User: What is the target, and where does the binder sit on it?

Target: MNIAQRIGTLTAVTLAAVAGTVTFASSANAEGTWQCSHWYEGTACARTVSGGYDVSWYKQPEADGGGAHLTEFWLECLNGYRYNSAGAFWISPYETRTYVFSIGSRGSCRAKVVDYTTSKTFYSSYAG

Starting antibody Fv: VH: QVQLQQSGPRLVRPSQTLSLTCAISGDSITSITVRWSWIRQSPSRGLEWLGRTFYLEYWRNYYAVSVKSRITVNPDTSRNQFTLQLNSVTPEDTALYYCARLNLDYSDDDSRMYWGQGTLVTVSS VL: QSALTQPASVSGSPGQSITISCTGTSSDVGNLDEASWYQQHPDKAPKVLLDDVSFRPSGVSSRFSGSKSGNTASLTISGLQAEDQADYHCSSIDSDGDLVFGGGTKLTVL

Folding the sequences together gives this model.
């Protein structure tokens, strides 16, 4: 198995480095509706959830034939930061995979779906 | 720190095969998140992507339509390097050739792409 | 014909800001979400300035910034300096996952 193991990088610090203040890790989003973009290869979506951002990818195999694709989620935010998921996953035709970025509120963000099998990248609309 | 070192002949006669090598240090050619590419630059066409090779389950190759019938990009895992072969060259293939490492998955580290130093190849009788 | 269109040249005086555009010429290059910018001095390999529209790798001056609107990405150089005189290239990823480049822009610092 040659699946790369990746450790997610969180550049937005969840610690205020200060013990126990009310502002420490208290940022929350209002729960939102799915913000989706549709691609020939699938549908990428993002939404706010109270703990951060929920993202999804629905794989449609029409362009690239059958078979599973090695895929990874990123979250891209208008605050200038990018967050990767906990690692890549295999997704089969007609499957939907989701991931929750538990990073609190970071303003408007979108899902970035990297398909390592095809070297293509897909995006959702912005959420938040 | 990733570095790409190019080598190969700088003069090739028309109808022959252009062959260049890119040696990789600081990364493995089998890294599944990266694409090992060849790009060329000429005054008439600017920068032009030629093709890529990468390992995911097996070696995969994708080539630009403009050269697809003449190009091969070959990995060599034992030497941690990859080669460009462009067959049946003409003077229009005279260009500065670069190898490059494109990272499809990066964190807050360096740039998405690293470039070799470039090799000027002249196709002339 | 490049898949991405850049102006052939731009100029500015030291201390000014200039902007270089990069516009997709077909639906295959999408809305430039994967735009990258490179600086190239004579006889040198291109150096990455920005990835993913606006991400600046470490070691690149904050005078370089990027944005996009629709199918046009923009590189802005503020506080122009003599050493900024160079060729500037943009790239993106097309609908097949292939790397595509603009025609390049020569920046002259007056």
């Amino acid at each position: 198995m040659n699946i790369a193991q990746r450790i997610g990088t969180l550049t937005a610090v969840t610690l205020a480095a200060v013990a126990g203040t009310v502002t420490f890790a208290s940022s929350a989003n209002a729960e939102g509706t799915w913000q989706c973009s549709h691609w020939y290869e699938g549908t990428a979506c993002a939404r706010t959830v109270s703990g951060g951002y929920d993202v999804s990818w629905y794989k449609q195999p029409e362009a690239d034939g059958g078979g599973a694709h090695l895929t990874e989620f990123w979250l891209e935010c208008l605050n200038g930061y990018r967050y990767n998921s906990a690692g890549a996953f295999w997704i089969s035709p007609y499957e939907t995979r989701t991931y929750v970025f538990s990073i609190g509120s970071r303003g408007s963000c979108r899902a970035k779906v990297v398909d390592y099998t095809t070297s293509k990248t897909f995006y959702s609309s912005y959420a938040g | 720190q990733v570095q790409l070192q190019q080598s190969g002949p700088r003069l090739v006669r028309p109808s022959q095969t252009l062959s260049l090598t890119c040696a990789i240090s600081g990364d493995s050619i089998t890294s599944i998140t990266v694409r090992w590419s060849w790009i060329r630059q000429s005054p008439s066409r600017g920068l032009e992507w030629l093709g890529r090779t990468f390992y995911l389950e097996y070696w995969r190759n994708y080539y630009a339509v403009s050269v697809k019938s003449r190009i091969t990009v070959n990995p060599d895992t034992s030497r941690n390097q990859f080669t460009l072969q462009l067959n049946s060259v003409t003077p229009e293939d005279t260009a500065l050739y670069y190898c490059a490492r494109l990272n499809l998955d990066y964190s807050d580290d360096d740039s998405r792409m690293y470039w070799g130093q470039g090799t000027l190849v002249t196709v002339s009788s | 014909q490049s898949a991405l269109t850049q102006p052939a040249s731009v100029s500015g005086s030291p201390g000014q800001s200039i902007t270089i555009s990069c516009t997709g010429t077909s639906s295959d290059v999408g809305n430039l979400d994967e735009a990258s910018w490179y600086q190239q001095h004579p006889d040198k390999a291109p150096k990455v300035l920005l990835d993913d529209v606006s991400f600046r790798p470490s070691g690149v001056s904050s005078r370089f910034s990027g944005s996009k609107s629709g199918n046009t990405a923009s590189l802005t150089i503020s506080g122009l300096q003599a050493e900024d005189q160079a060729d500037y290239h943009c790239s993106s990823i097309d609908s097949d996952g292939d790397l595509v480049f603009g025609g390049g822009t020569k920046l002259t610092v007056l």

Advisor: The target is a Streptomyces protein of peptidase inhibitor family I36. The site consists mostly of strands, with adjoining loops, and mixes aromatic and charged side chains. All structures and binding effects here are computed, not measured. Numbering runs sequentially along each chain, without an antibody scheme.

User: What does the first trial, VH D105N in CDR-H3, do?

Advisor: Predicted affinity increases greatly, and this variant becomes the reference, the design that subsequent trials build on and are compared with. Asp105 sits near the target's Glu72, another negative charge. Neutral Asn105 keeps the contacts with target Trp74 and Tyr116 and adds hydrogen bonds to Glu72 and Trp74, probably turning repulsion into attraction. VH Asp108 also gains a salt bridge to target Arg82.

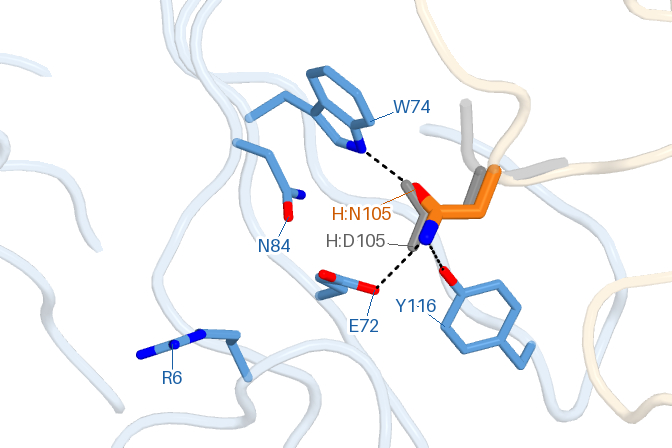
VH D105N, with the old side chain gray, the new one orange, and target residues including Glu72, Trp74 and Tyr116 blue. Throughout, dashed lines are the polar contacts of just the one model drawn; the text goes by what most predictions agree on, which may be fewer bonds.

User: What about VL E34Y in CDR-L1?

Advisor: It ranks far worse. Glu34 rests against target Thr121, but the tyrosine variant cannot be placed reliably, so its contacts are unknown. The ring may be too bulky.

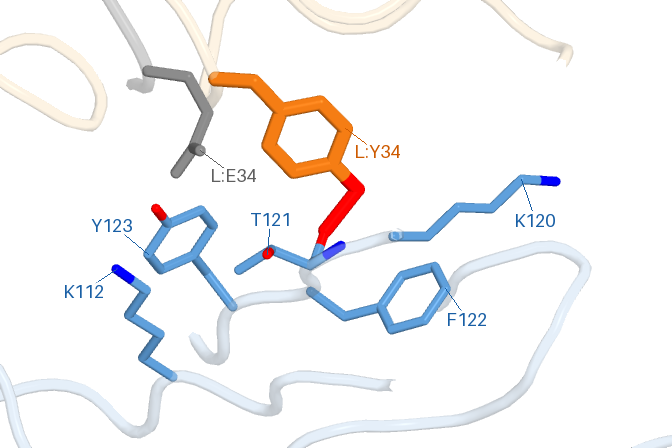
VL E34Y near target Lys112, Thr121 and Tyr123.

User: And VL D33P, next door?

Advisor: The modelled interaction gets much weaker. Proline still lies against target Tyr123 but loses the aspartate's salt bridge to target Arg110. Losing that polar partner is a likely cause, though proline may also constrain the loop.

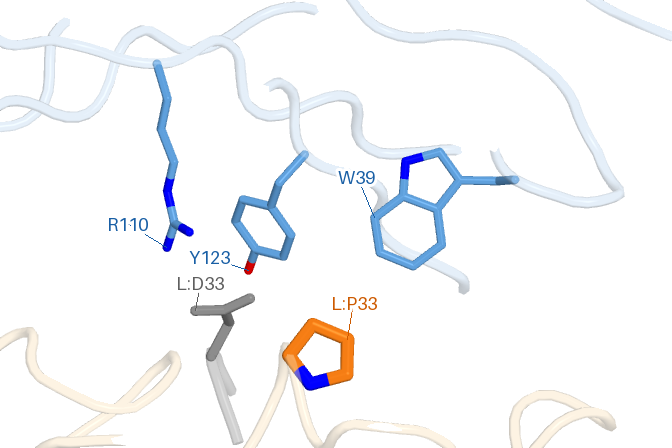
VL D33P with target Trp39, Arg110 and Tyr123.

User: How does VH T33L in CDR-H1 fare?

Advisor: The modelled interface deteriorates sharply. Both side chains touch target Tyr116, but with leucine present, VH Leu56 trades that tyrosine for target Trp90, and VH Tyr106 loses its backbone hydrogen bond to target Arg82. The larger residue may disturb the surrounding fit.

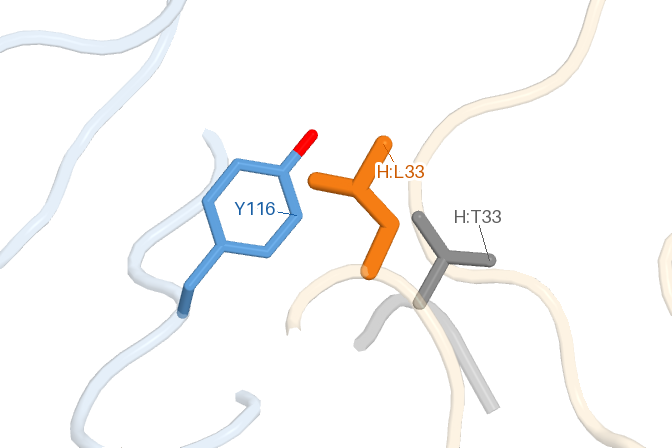
VH T33L beside target Tyr116.

User: What happens with VL D33N?

Advisor: It is predicted to be harmless, with no real gain, so the reference keeps Asp33. Asparagine replaces the salt bridge to target Arg110 with a hydrogen bond and stays against target Tyr123, while VL Glu34 loses touch with target Thr121. Taken with proline, this suggests that a polar contact suffices without the charge.

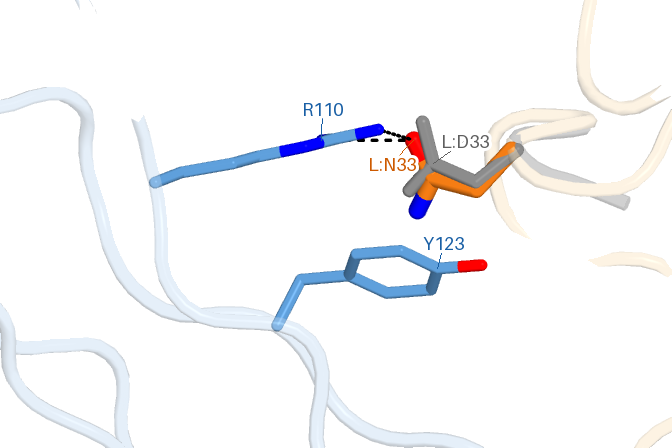
VL D33N alongside target Arg110 and Tyr123.

User: And VH L104F in CDR-H3?

Advisor: Predicted affinity decreases. Phenylalanine meets target Tyr116 and Ser119 as leucine does, but VH Asn105 loses its hydrogen bond to target Trp74. The ring may nudge its neighbour out of position.

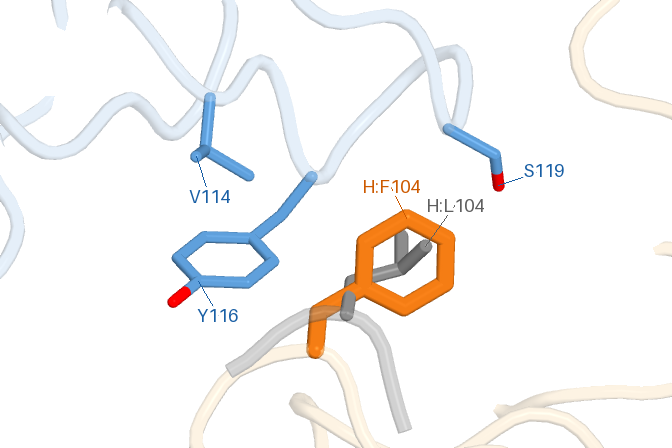
VH L104F with target Val114, Tyr116 and Ser119.

User: What does VL E34D do?

Advisor: The modelled interaction gets much stronger, and the substitution joins the reference. Glutamate touches target Thr121, whereas aspartate leans on target Tyr123. VL Asp33 gains a backbone hydrogen bond to target Arg110, and VL Asp52 settles against target Glu76 and Lys112. The same charge on a shorter side chain plausibly lets VL sit closer.

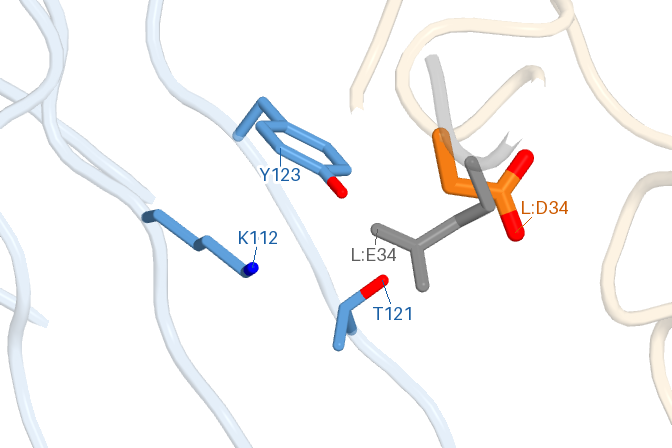
VL E34D among target Lys112, Thr121 and Tyr123.

User: How about VH S31N in CDR-H1?

Advisor: This variant ranks better and becomes the reference. Neither serine nor asparagine touches the target consistently, so the contacts do not explain the gain.

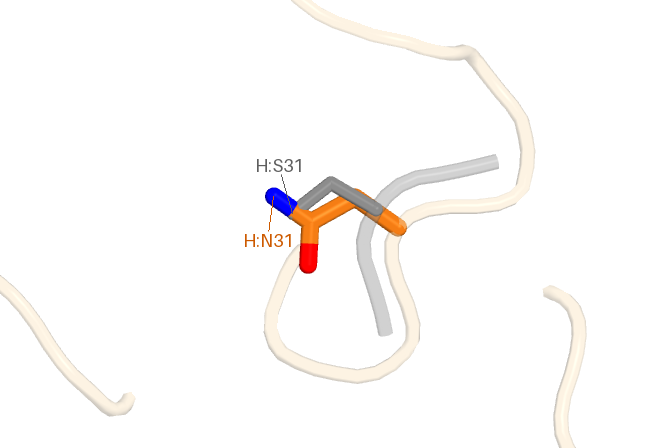
VH S31N, with no target residue near enough to draw.

User: And VH E57N in CDR-H2?

Advisor: Predicted affinity is about unchanged, and Glu57 stays. Glutamate lies against target Trp90, which the shorter asparagine only grazes, suggesting that this contact contributes little.

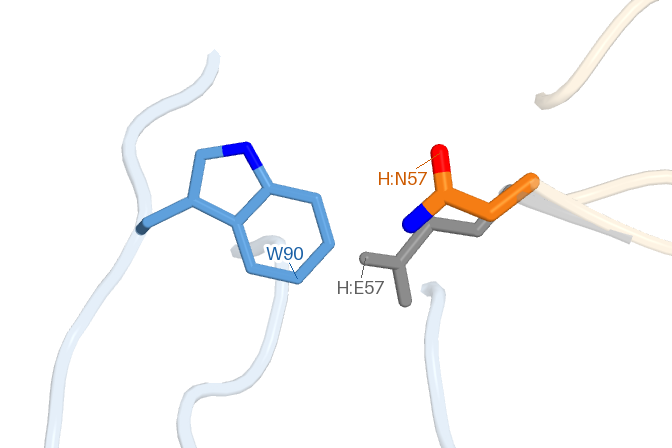
VH E57N beside target Trp90.

User: What does VH T33L do on the current reference?

Advisor: It again ranks far worse. Thr33 now touches target Met1 and Tyr116, and leucine retains only Tyr116. VH Leu56 leaves target Leu70, and the backbone hydrogen bond from VH Tyr106 to target Arg82 disappears again. New links, from Tyr106 to target Lys112 and from VL Asp52 to Arg82, apparently do not compensate.

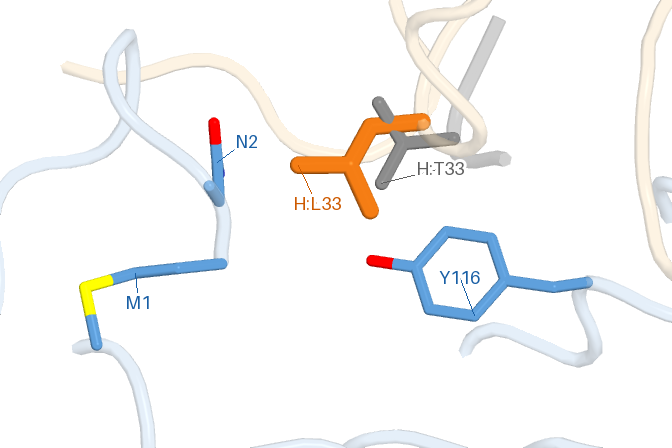
VH T33L with target Met1, Asn2 and Tyr116.

User: What about VH S107D in CDR-H3?

Advisor: The substitution is predicted to be harmful. Serine only brushes target Arg82, while Asp107 makes a backbone hydrogen bond to it but no salt bridge. Meanwhile, VH Arg35 loses its packing against target Ser119, and VH Leu56 parts from target Leu70. Those losses may outweigh the new bond.

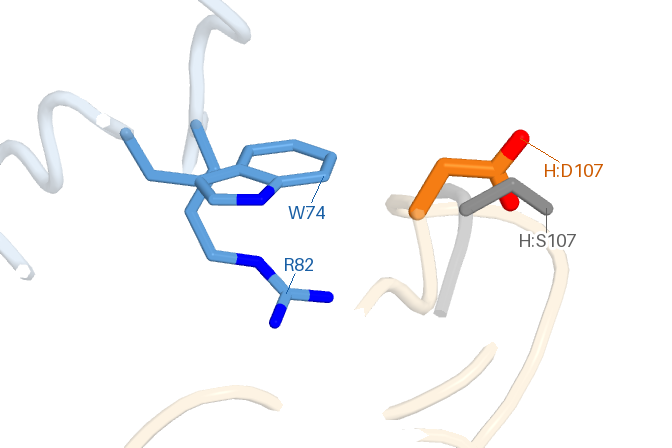
VH S107D near target Trp74 and Arg82.

User: How does VL G97T in CDR-L3 fare?

Advisor: The modelled interface deteriorates greatly. Glycine skims target Thr118, Ser119 and Lys120, whereas threonine presses against Lys120. VH Arg60 gains a hydrogen bond to the backbone of target Thr117, but packing is lost between VH Leu56 and target Leu70, and between VL Asp52 and target Lys112. Glycine's smallness or flexibility probably suits this spot.

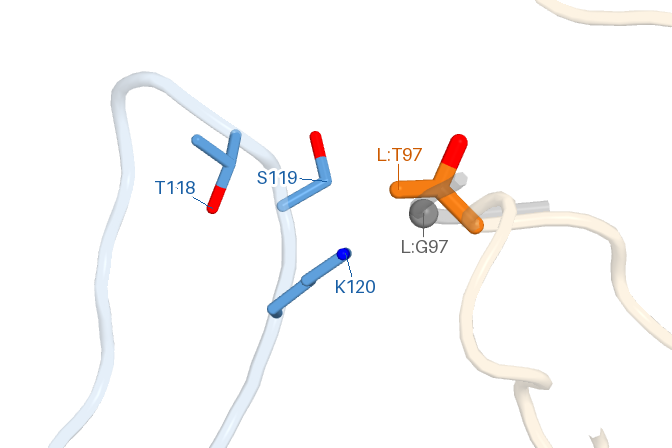
VL G97T facing target Thr118, Ser119 and Lys120.

User: And VH R112P in CDR-H3?

Advisor: It ranks about the same, so the reference stands. Proline removes a positive charge near target Lys112 and makes no lasting contact itself. Any relief may be offset, since VH Asn105 loses its hydrogen bond to target Tyr116, and VH Arg35 its packing against target Ser119.

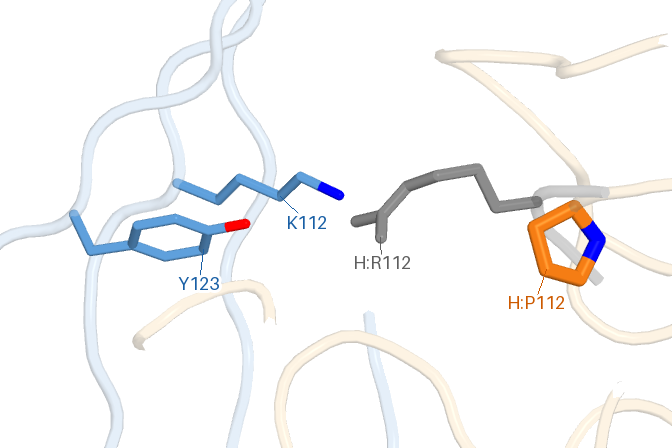
VH R112P with target Lys112 and Tyr123.

User: What happens with VL D34Y?

Advisor: Predicted affinity decreases steeply. Asp34 rests on target Tyr123, while tyrosine again gives no trustworthy arrangement of the complex. Limited room would fit all three residues tried here, but remains an inference.

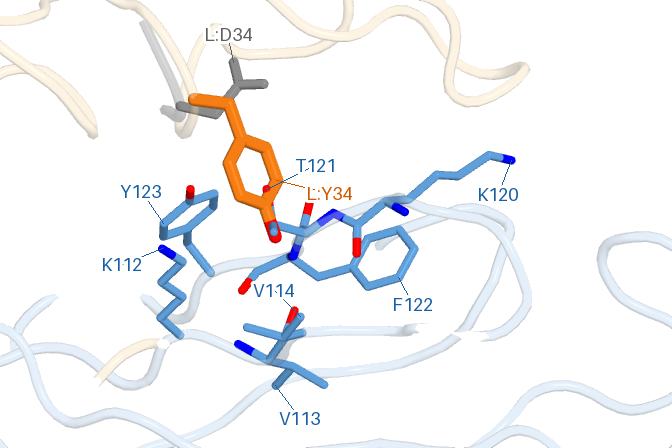
VL D34Y laid onto the reference's pose, near target Lys112, Thr121 and Tyr123.

User: And VL S95D in CDR-L3?

Advisor: The modelled interaction is about as strong as before, and Ser95 stays. Both residues form a backbone hydrogen bond to target Lys120, which probably explains why the swap matters little.

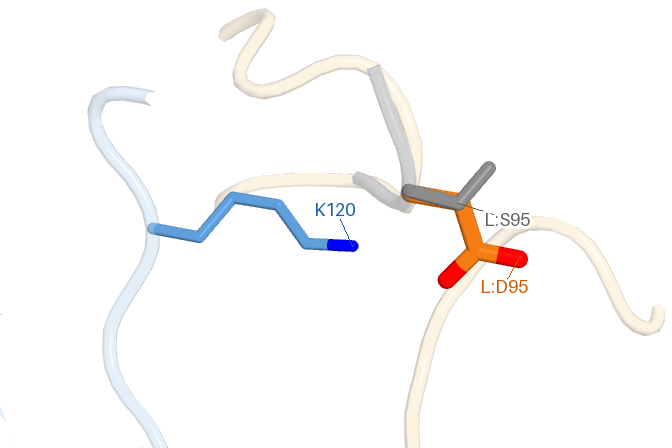
VL S95D beside target Lys120.

User: Which design ranks best overall?

Advisor: The one combining VH S31N, VH D105N and VL E34D. It ranks far better than the start, and its interface is predicted with confidence.

Its sequence: VH: QVQLQQSGPRLVRPSQTLSLTCAISGDSITNITVRWSWIRQSPSRGLEWLGRTFYLEYWRNYYAVSVKSRITVNPDTSRNQFTLQLNSVTPEDTALYYCARLNLNYSDDDSRMYWGQGTLVTVSS VL: QSALTQPASVSGSPGQSITISCTGTSSDVGNLDDASWYQQHPDKAPKVLLDDVSFRPSGVSSRFSGSKSGNTASLTISGLQAEDQADYHCSSIDSDGDLVFGGGTKLTVL

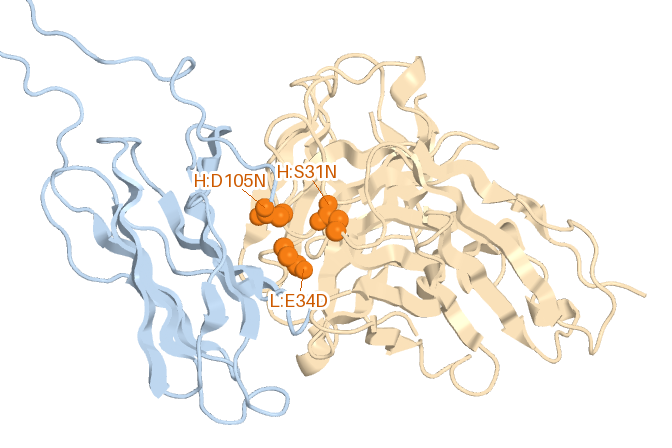
The whole final complex, target pale blue and binder pale orange, with side chains that differ from the start as orange spheres.

User: So what does this target want from a binder?

Advisor: The predictions favor surrounding target Tyr116 with VH Thr33, Leu56, Leu104 and Asn105, while VH Arg35 hydrogen-bonds to its backbone. VH 105 does better as a neutral amide than as an acid, VH 33 as small threonine, and VH 104 as aliphatic leucine. VH Tyr106 and Asp108 hold target Arg82, and asparagine is favored at VH 31 for unclear reasons.

In VL, they favor aspartate or asparagine at 33 for target Arg110, a short acid at 34 against target Tyr123, and glycine at 97, with Asp52 pairing with target Lys112.

They disfavor proline at VL 33, aspartate at VH 107, and added bulk at VH 33, VH 104, VL 34 and VL 97.